Interviewer: The target is an archaeal anticodon-binding domain-containing protein.

Target sequence: MHSSMGSIERWIYAALEAAAKSQKAGKVPSLPLWLSPTQVRLVPVNKRHLKFCLKLSDSLEKANVRVDVDDRSETVAKRVREAEREWVPYIIVIGDKEVKTKKLPARARGVKKLKTLTMEGLVAEIKRKTKEMPYRPPALPRLLSMRPIFVGS

Starting minibinder: HHHHYDEDDDLFKYFDDDDEEYLRRLFITFVEIFGNLMYYMKYKGASEEELRRIYRSFKRFLRRFIRHNGLDEEYYERLFYEEMRYFMKNQ

Predicted structure:
Amino acid sequence: MHSSMGSIERWIYAALEAAAKSQKAGKVPSLPLWLSPTQVRLVPVNKRHLKFCLKLSDSLEKANVRVDVDDRSETVAKRVREAEREWVPYIIVIGDKEVKTKKLPARARGVKKLKTLTMEGLVAEIKRKTKEMPYRPPALPRLLSMRPIFVGS
Amino acid sequence: HHHHYDEDDDLFKYFDDDDEEYLRRLFITFVEIFGNLMYYMKYKGASEEELRRIYRSFKRFLRRFIRHNGLDEEYYERLFYEEMRYFMKNQ
Repeated sequence: MHSSMGSIERWIYAALEAAAKSQKAGKVPSLPLWLSPTQVRLVPVNKRHLKFCLKLSDSLEKANVRVDVDDRSETVAKRVREAEREWVPYIIVIGDKEVKTKKLPARARGVKKLKTLTMEGLVAEIKRKTKEMPYRPPALPRLLSMRPIFVGS
Repeated sequence: HHHHYDEDDDLFKYFDDDDEEYLRRLFITFVEIFGNLMYYMKYKGASEEELRRIYRSFKRFLRRFIRHNGLDEEYYERLFYEEMRYFMKNQ
């Protein structure tokens, strides 16, 4: 090929278009997991679950998983919906049961039913799906409440 | 008709929305996706010239996204520069 980098540009824009088209059609966005800015989003049901989410997120980060925590004072339903619209591949709601059992009901992108995983199982699945791509740590704060608000500038 | 992948109006119809908070989050998502891709390319040995070319392509894509949705160009372009400064500074 005359320009492999021109091929990369064509590829990424086609991938973004395909993901957006699929989402509008109610289907699974097909963006590769290694490109996802957040691979796992933890959603504490309320403030008392935040400490567990922070410890879990530390463990996931040490295993080279891009993780964040949606600690905003919005409903669980709204935070899950927003995570889906941002193409977050794994969304995990953390309530009393999850803190007690350490079992994680993961809403995986494209799967309507929750799949229960241990932390180790989740890490193994993500490592398998990233195919040894290099790990770039997240650029944005881990807590969504700490992220800049750009409305009304 | 348009089948040019970086200037096609059909592409941006899938990102059209009235919710500016959602559009802001989507813009940030794109910037971070582009950052992950540039990081991968640097890891694979892309030249400084290649990275600059791709950076300019991302800038054009995001500028079109901003304009298509009627977003504040100065504000969002500043956000893009701030997020991508690391890649340019480390070149």

Designer: Every structure and every effect on binding here is computed, not measured.

Interviewer: The first trial pairs F30Y with E50R. Binder Phe30 rests against target Leu16 and Trp87, and Glu50 against target Met5. Is this a gain or a loss for binding?

Designer: Seemingly a large loss, as predicted. Tyr30 keeps those partners and Arg50 forms a salt bridge with target Glu9, but binder Phe15 loses Leu16 and Trp87. A hydroxyl may suit that nonpolar patch poorly, though either substitution could be responsible.

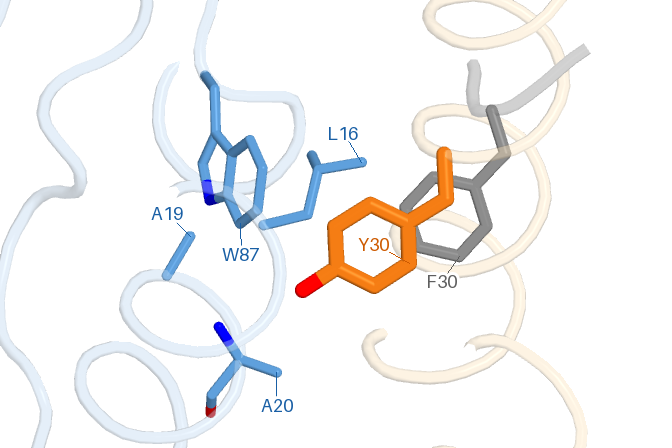
F30Y near target Leu16 and Trp87, with the old side chain gray, the new one orange and target residues blue. The close-ups each come from a single predicted structure, whose polar contacts are dashed; the text goes by what most predictions agree on, which may be fewer bonds.

Interviewer: Binder Tyr5 has no steady contact, while Phe58 lies against target Tyr13. Y5D with F58I would impair recognition. True?

Designer: Not true; predicted recognition stays steady. Asp5 makes no lasting contact, and Ile58 has a backbone hydrogen bond to Tyr13, so the ring at 58 seems dispensable.

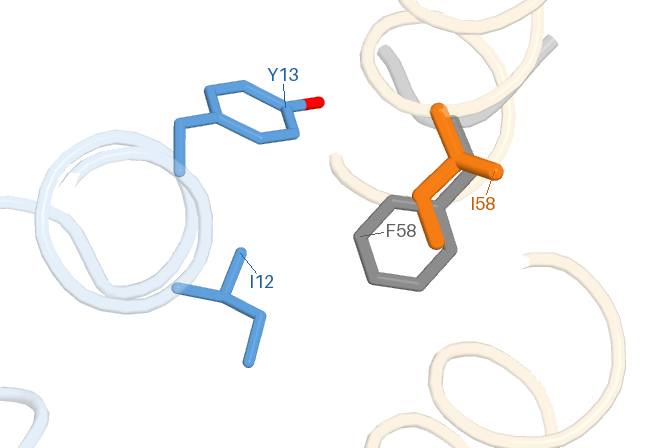
F58I beside target Ile12 and Tyr13.

Interviewer: Binder Tyr14, in helix 1, spans target Glu17, Ala20 and Lys21. Good or bad for binding: Y14I?

Designer: Very bad, in the model. Ile14 touches target Ala20 and Trp87, and the binder shifts. A short, branched side chain probably cannot cover the same stretch of target helix.

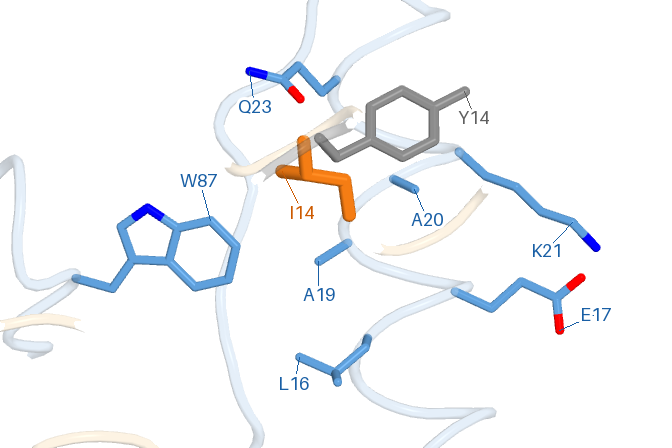
Y14I among target residues including Glu17, Ala20, Lys21 and Trp87.

Interviewer: Does Y14Q, replacing the same tyrosine, leave affinity intact?

Designer: No, predicted affinity drops, though less steeply. Gln14 retains only target Lys21. Both results suggest that the broad aromatic ring matters.

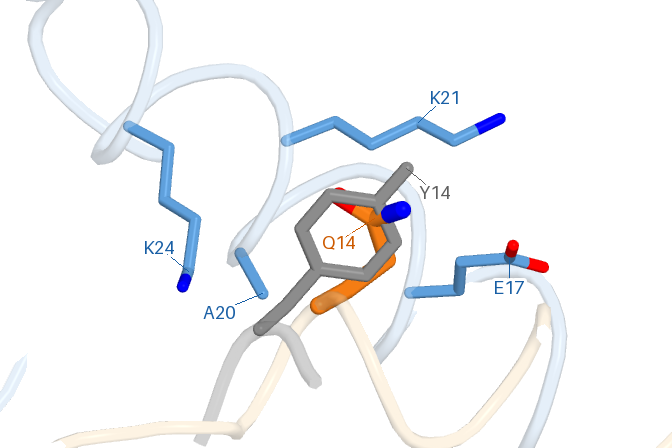
Y14Q with target Glu17, Ala20, Lys21 and Lys24.

Interviewer: Binder Phe15 touches target Leu16, Ala20 and Trp87, and Tyr22 leans on target Arg85. With F15Y and Y22D, is binding tighter or looser?

Designer: Much looser, by prediction. Tyr15 hydrogen-bonds to Trp87 and Asp22 forms salt bridges with target Arg81 and Arg85, but the binder shifts and its Tyr14 leaves target Glu17 and Lys21. The polar links apparently cannot offset the disturbed fit.

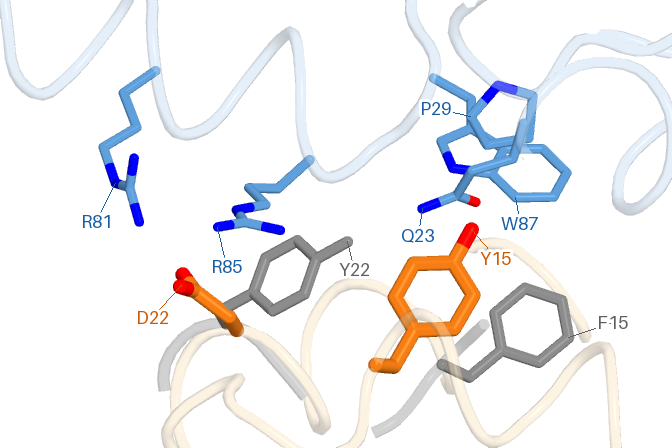
F15Y and Y22D near target Arg81, Arg85 and Trp87, with the old binder laid onto the new pose.

Interviewer: Would you call F15L, at that same phenylalanine, a gain or a loss?

Designer: A predicted gain, and this becomes the current lead. Leu15 keeps only target Ala20, and binder Asp19 loses its salt bridge to target Arg85. The contacts don't explain the improvement; perhaps a smaller nonpolar side chain fits more comfortably.

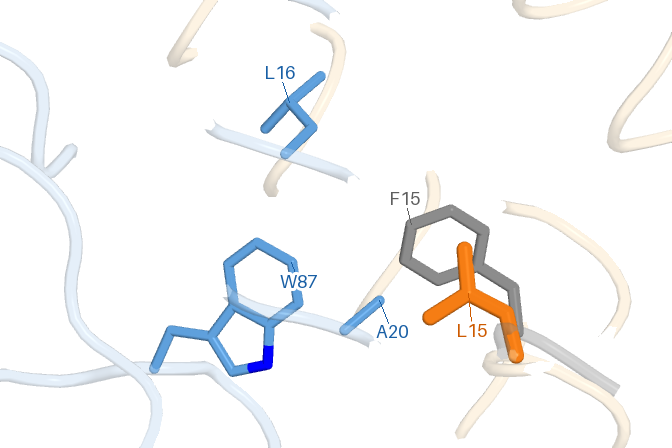
F15L near target Leu16, Ala20 and Trp87.

Interviewer: In the current lead, binder Ile28 grazes target Leu140, and Arg53 forms a salt bridge with target Glu9. I28D with R53Q would impair recognition. True?

Designer: True, predicted recognition suffers. Asp28 lies against Leu140, and Gln53 hardly reaches Glu9. Either the charge beside a leucine or the lost bridge could be costly.

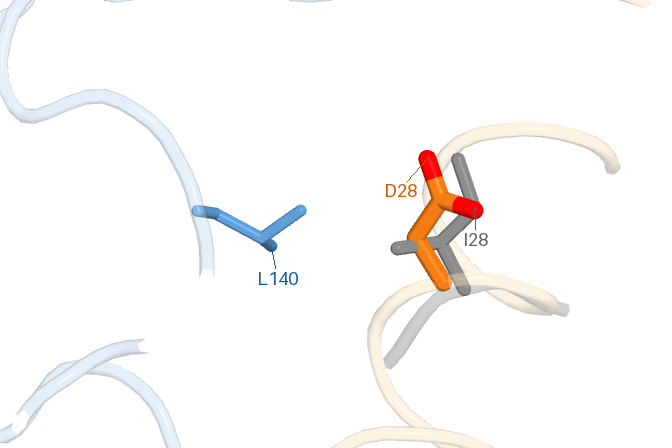
I28D beside target Leu140.

Interviewer: Binder Arg24 brushes target Pro148 and Phe150, while Phe34 meets target Tyr13 and Leu16. Are R24M and F34L good or bad for binding?

Designer: Neither, as modelled. Met24 settles against target Ile149 and Phe150, while Leu34 has no steady partner. A gain may be cancelling a loss.

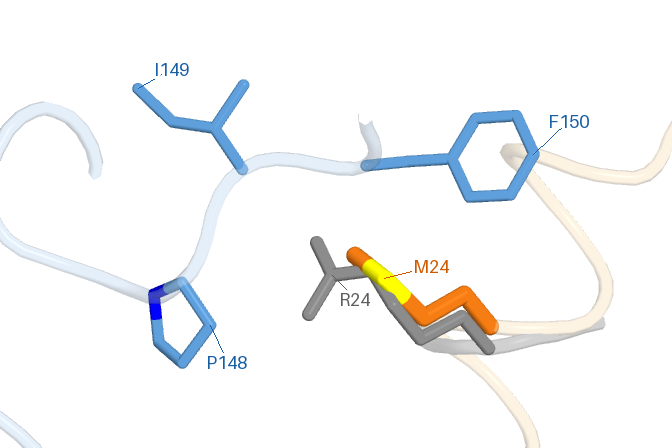
R24M with target Pro148, Ile149 and Phe150.

Interviewer: Binder Glu83, in helix 4, just reaches target Leu140. Does E83W leave affinity intact?

Designer: No, predicted affinity falls sharply. Trp83 contacts target Leu140 and Phe150, but binder Glu32 loses its salt bridge to target Arg136, and Thr29 loses target Pro37. The bulky ring may disturb how helix 2 sits.

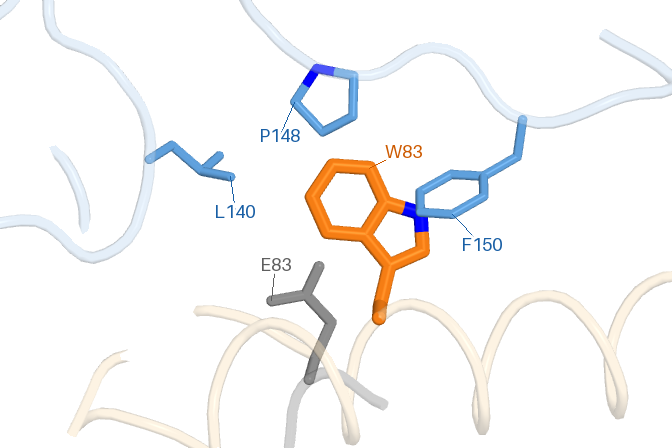
E83W near target Leu140, Pro148 and Phe150.

Interviewer: Binder Tyr22 hydrogen-bonds to target Gln23 and rests on Arg85, while Ile54 touches target Glu9. Do Y22G and I54F make binding tighter or looser?

Designer: Far looser, the model says. Gly22 scarcely meets Arg85, Phe54 stays against Glu9, and the binder shifts. Glycine removes a side chain and may weaken helix 2, but the larger Phe54 could also contribute.

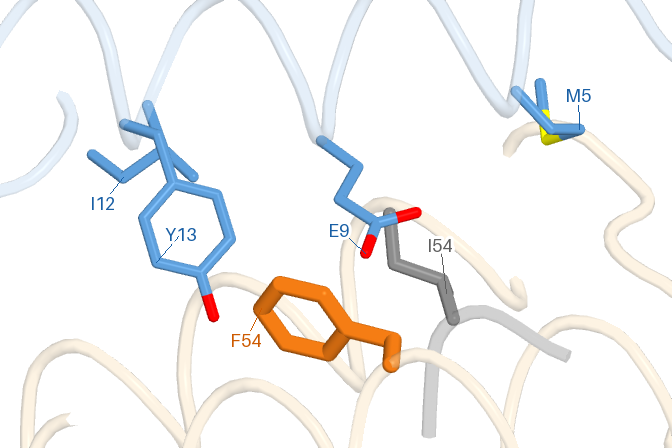
I54F with target Met5, Glu9, Ile12 and Tyr13.

Interviewer: Binder Asp10 sits near the like charge of target Glu17, and Leu26 touches target Trp87. Is D10R with L26M a gain or a loss?

Designer: A predicted gain, so both join F15L in the current lead. Arg10 forms a salt bridge with Glu17, Met26 keeps Trp87, and binder Tyr39 gains a hydrogen bond to target Tyr135's backbone. Turning repulsion into attraction plausibly helps, though neither substitution is tried alone.

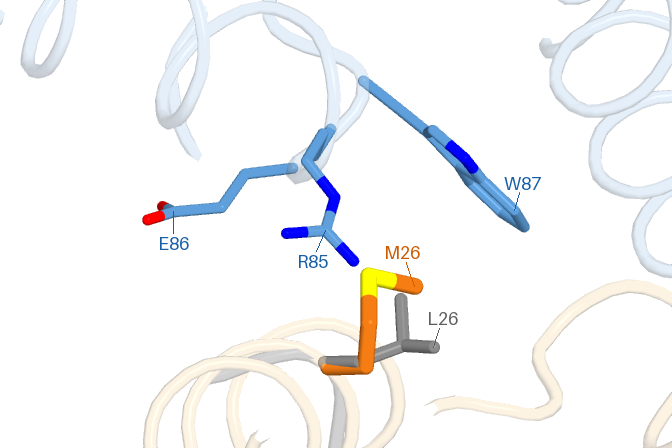
L26M near target Arg85, Glu86 and Trp87.

Interviewer: Binder Glu7 also grazes target Glu17. E7K would impair recognition. True?

Designer: Not true; computed recognition holds steady. Lys7 finds no lasting partner, so this position is probably too peripheral for its charge to matter.

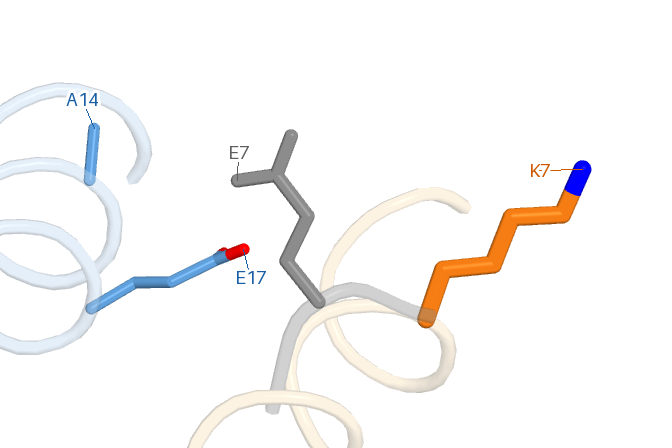
E7K near target Ala14 and Glu17.

Interviewer: Now E7K comes with E50Q, where binder Glu50 touches target Met5. Good or bad for binding?

Designer: Neither, by prediction. Lys7 only brushes target Glu17, and Gln50 keeps Met5, a contact that apparently needs no charge.

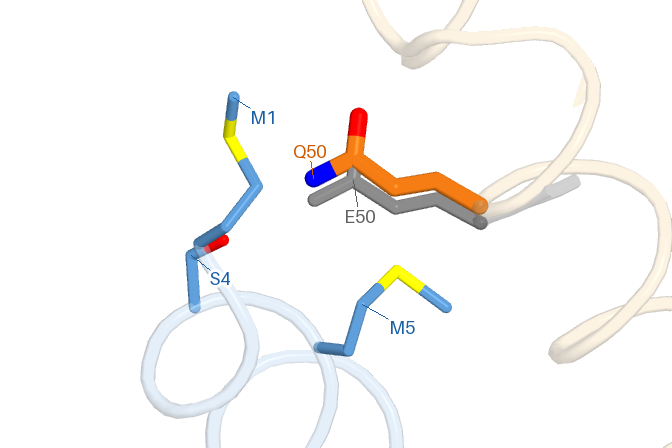
E50Q with target Met1, Ser4 and Met5.

Interviewer: In helix 3, binder Ile54 touches target Met5 and Glu9, and Ser57 hydrogen-bonds to target Glu9 and Tyr13. Do I54L and S57F leave affinity intact?

Designer: Yes, predicted affinity is about the same. Leu54 keeps Glu9, and Phe57 lies across target Glu9, Ile12 and Tyr13. Added packing may compensate for the lost hydrogen bonds.

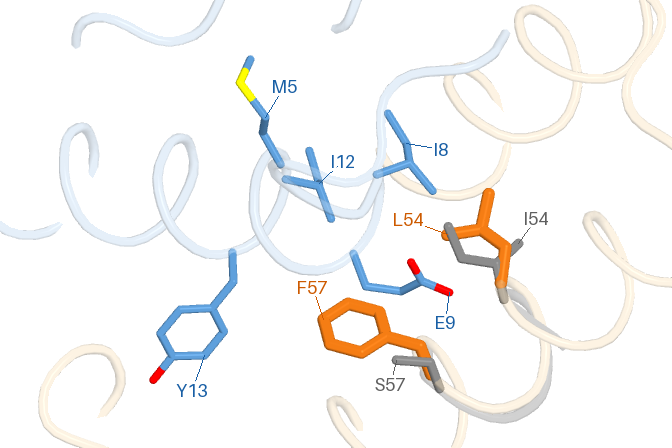
S57F and I54L near target Met5, Glu9, Ile12 and Tyr13.

Interviewer: Binder Gly35 skims target Arg136, and Glu77 has no steady contact. With G35I and E77M, is binding tighter or looser?

Designer: Neither; modelled affinity roughly matches the current lead. Ile35 rests against Arg136, while Met77 has no partner. The extra contact seems to add little.

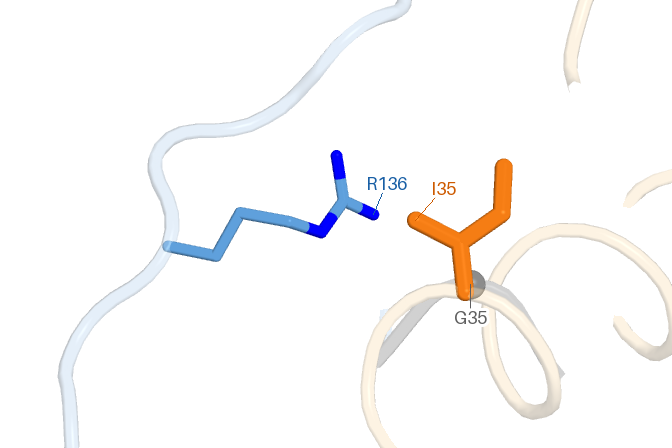
G35I beside target Arg136.

Interviewer: Binder Leu11 touches target Leu16 and Glu17, and Phe30 touches target Leu16 and Trp87. Is L11T with F30L a gain or a loss?

Designer: A large predicted loss. Leu30 keeps its partners, but Thr11 has none. The binder shifts, and its Arg10 parts from Glu17. Shrinking both side chains probably undermines the nonpolar cluster around Leu16, though their shares are unknown.

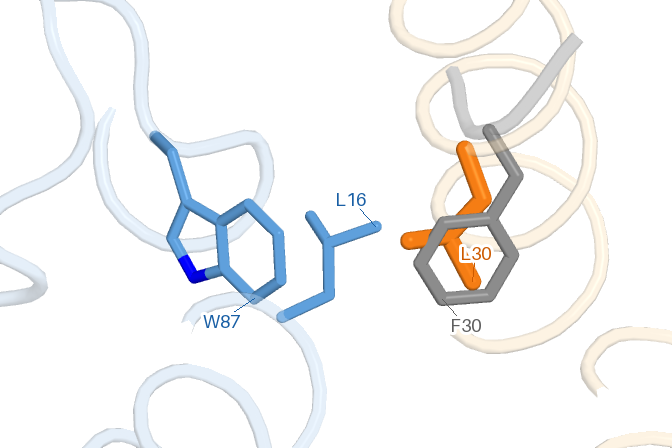
F30L with target Leu16 and Trp87.

Interviewer: Binder Arg24 lies against target Phe150. R24Q would impair recognition. True?

Designer: Not true; predicted recognition hardly changes. Gln24 keeps Phe150. As with methionine earlier, a flexible side chain seems sufficient without the charge.

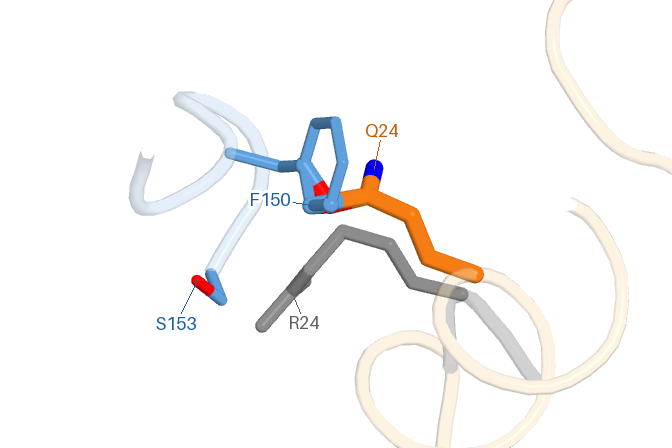
R24Q near target Phe150 and Ser153.

Interviewer: Binder Glu32 touches target Pro37 and forms a salt bridge with Arg136, while Tyr43 rests on target Pro134. Good or bad for binding: E32Q with Y43F?

Designer: Neither, as computed. Gln32 gives up the bridge but touches target Pro37 and Leu140, and Phe43 keeps Pro134. Neither the bridge nor the hydroxyl appears essential, so losing that bridge may not itself explain the E83W result.

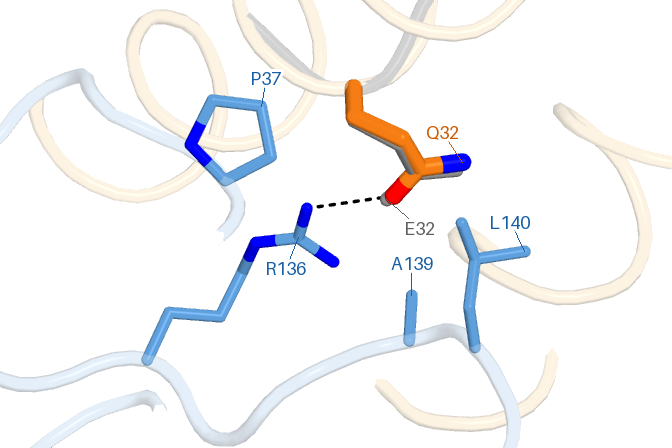
E32Q with target Pro37, Arg136, Ala139 and Leu140.

Interviewer: Which design comes out best overall?

Designer: The one carrying D10R, F15L and L26M, which has a confidently modelled interface and is predicted to bind better than the start.

Final sequence: HHHHYDEDDRLFKYLDDDDEEYLRRMFITFVEIFGNLMYYMKYKGASEEELRRIYRSFKRFLRRFIRHNGLDEEYYERLFYEEMRYFMKNQ

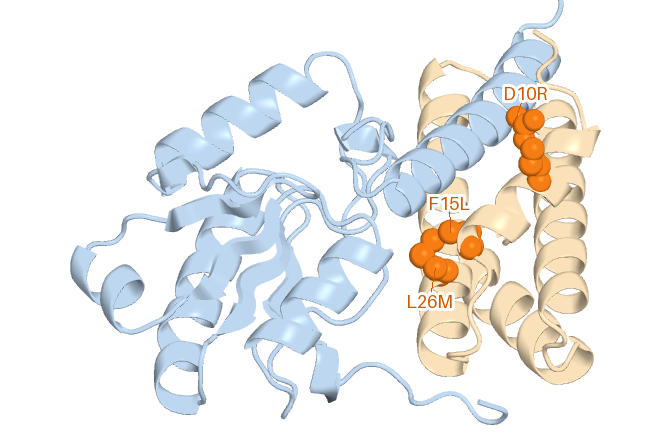
The final complex, with the target pale blue, the binder pale orange and the side chains that differ from the start as orange spheres.

Interviewer: What does this target want from a binder?

Designer: The predictions favor nonpolar coverage of target Leu16, Ala20 and Trp87. Tyrosine at binder position 14 and leucine at 15 have the most direct support. Leu11, Tyr22 and Phe30 look worth keeping, and Arg10 opposite target Glu17 looks useful together with Met26, but that evidence comes from paired substitutions.

Binder Ile33, Asn36, Leu37, Tyr39 and Tyr40 extend the modelled interface along helix 2, with nonpolar packing and hydrogen bonds, though none is varied. Binder positions 7, 24, 32, 43, 57 and 58 tolerate the replacements tried.

The predictions argue against isoleucine or glutamine at binder position 14, tryptophan at 83, and adding salt bridges at the expense of the fit around target Leu16 and Trp87.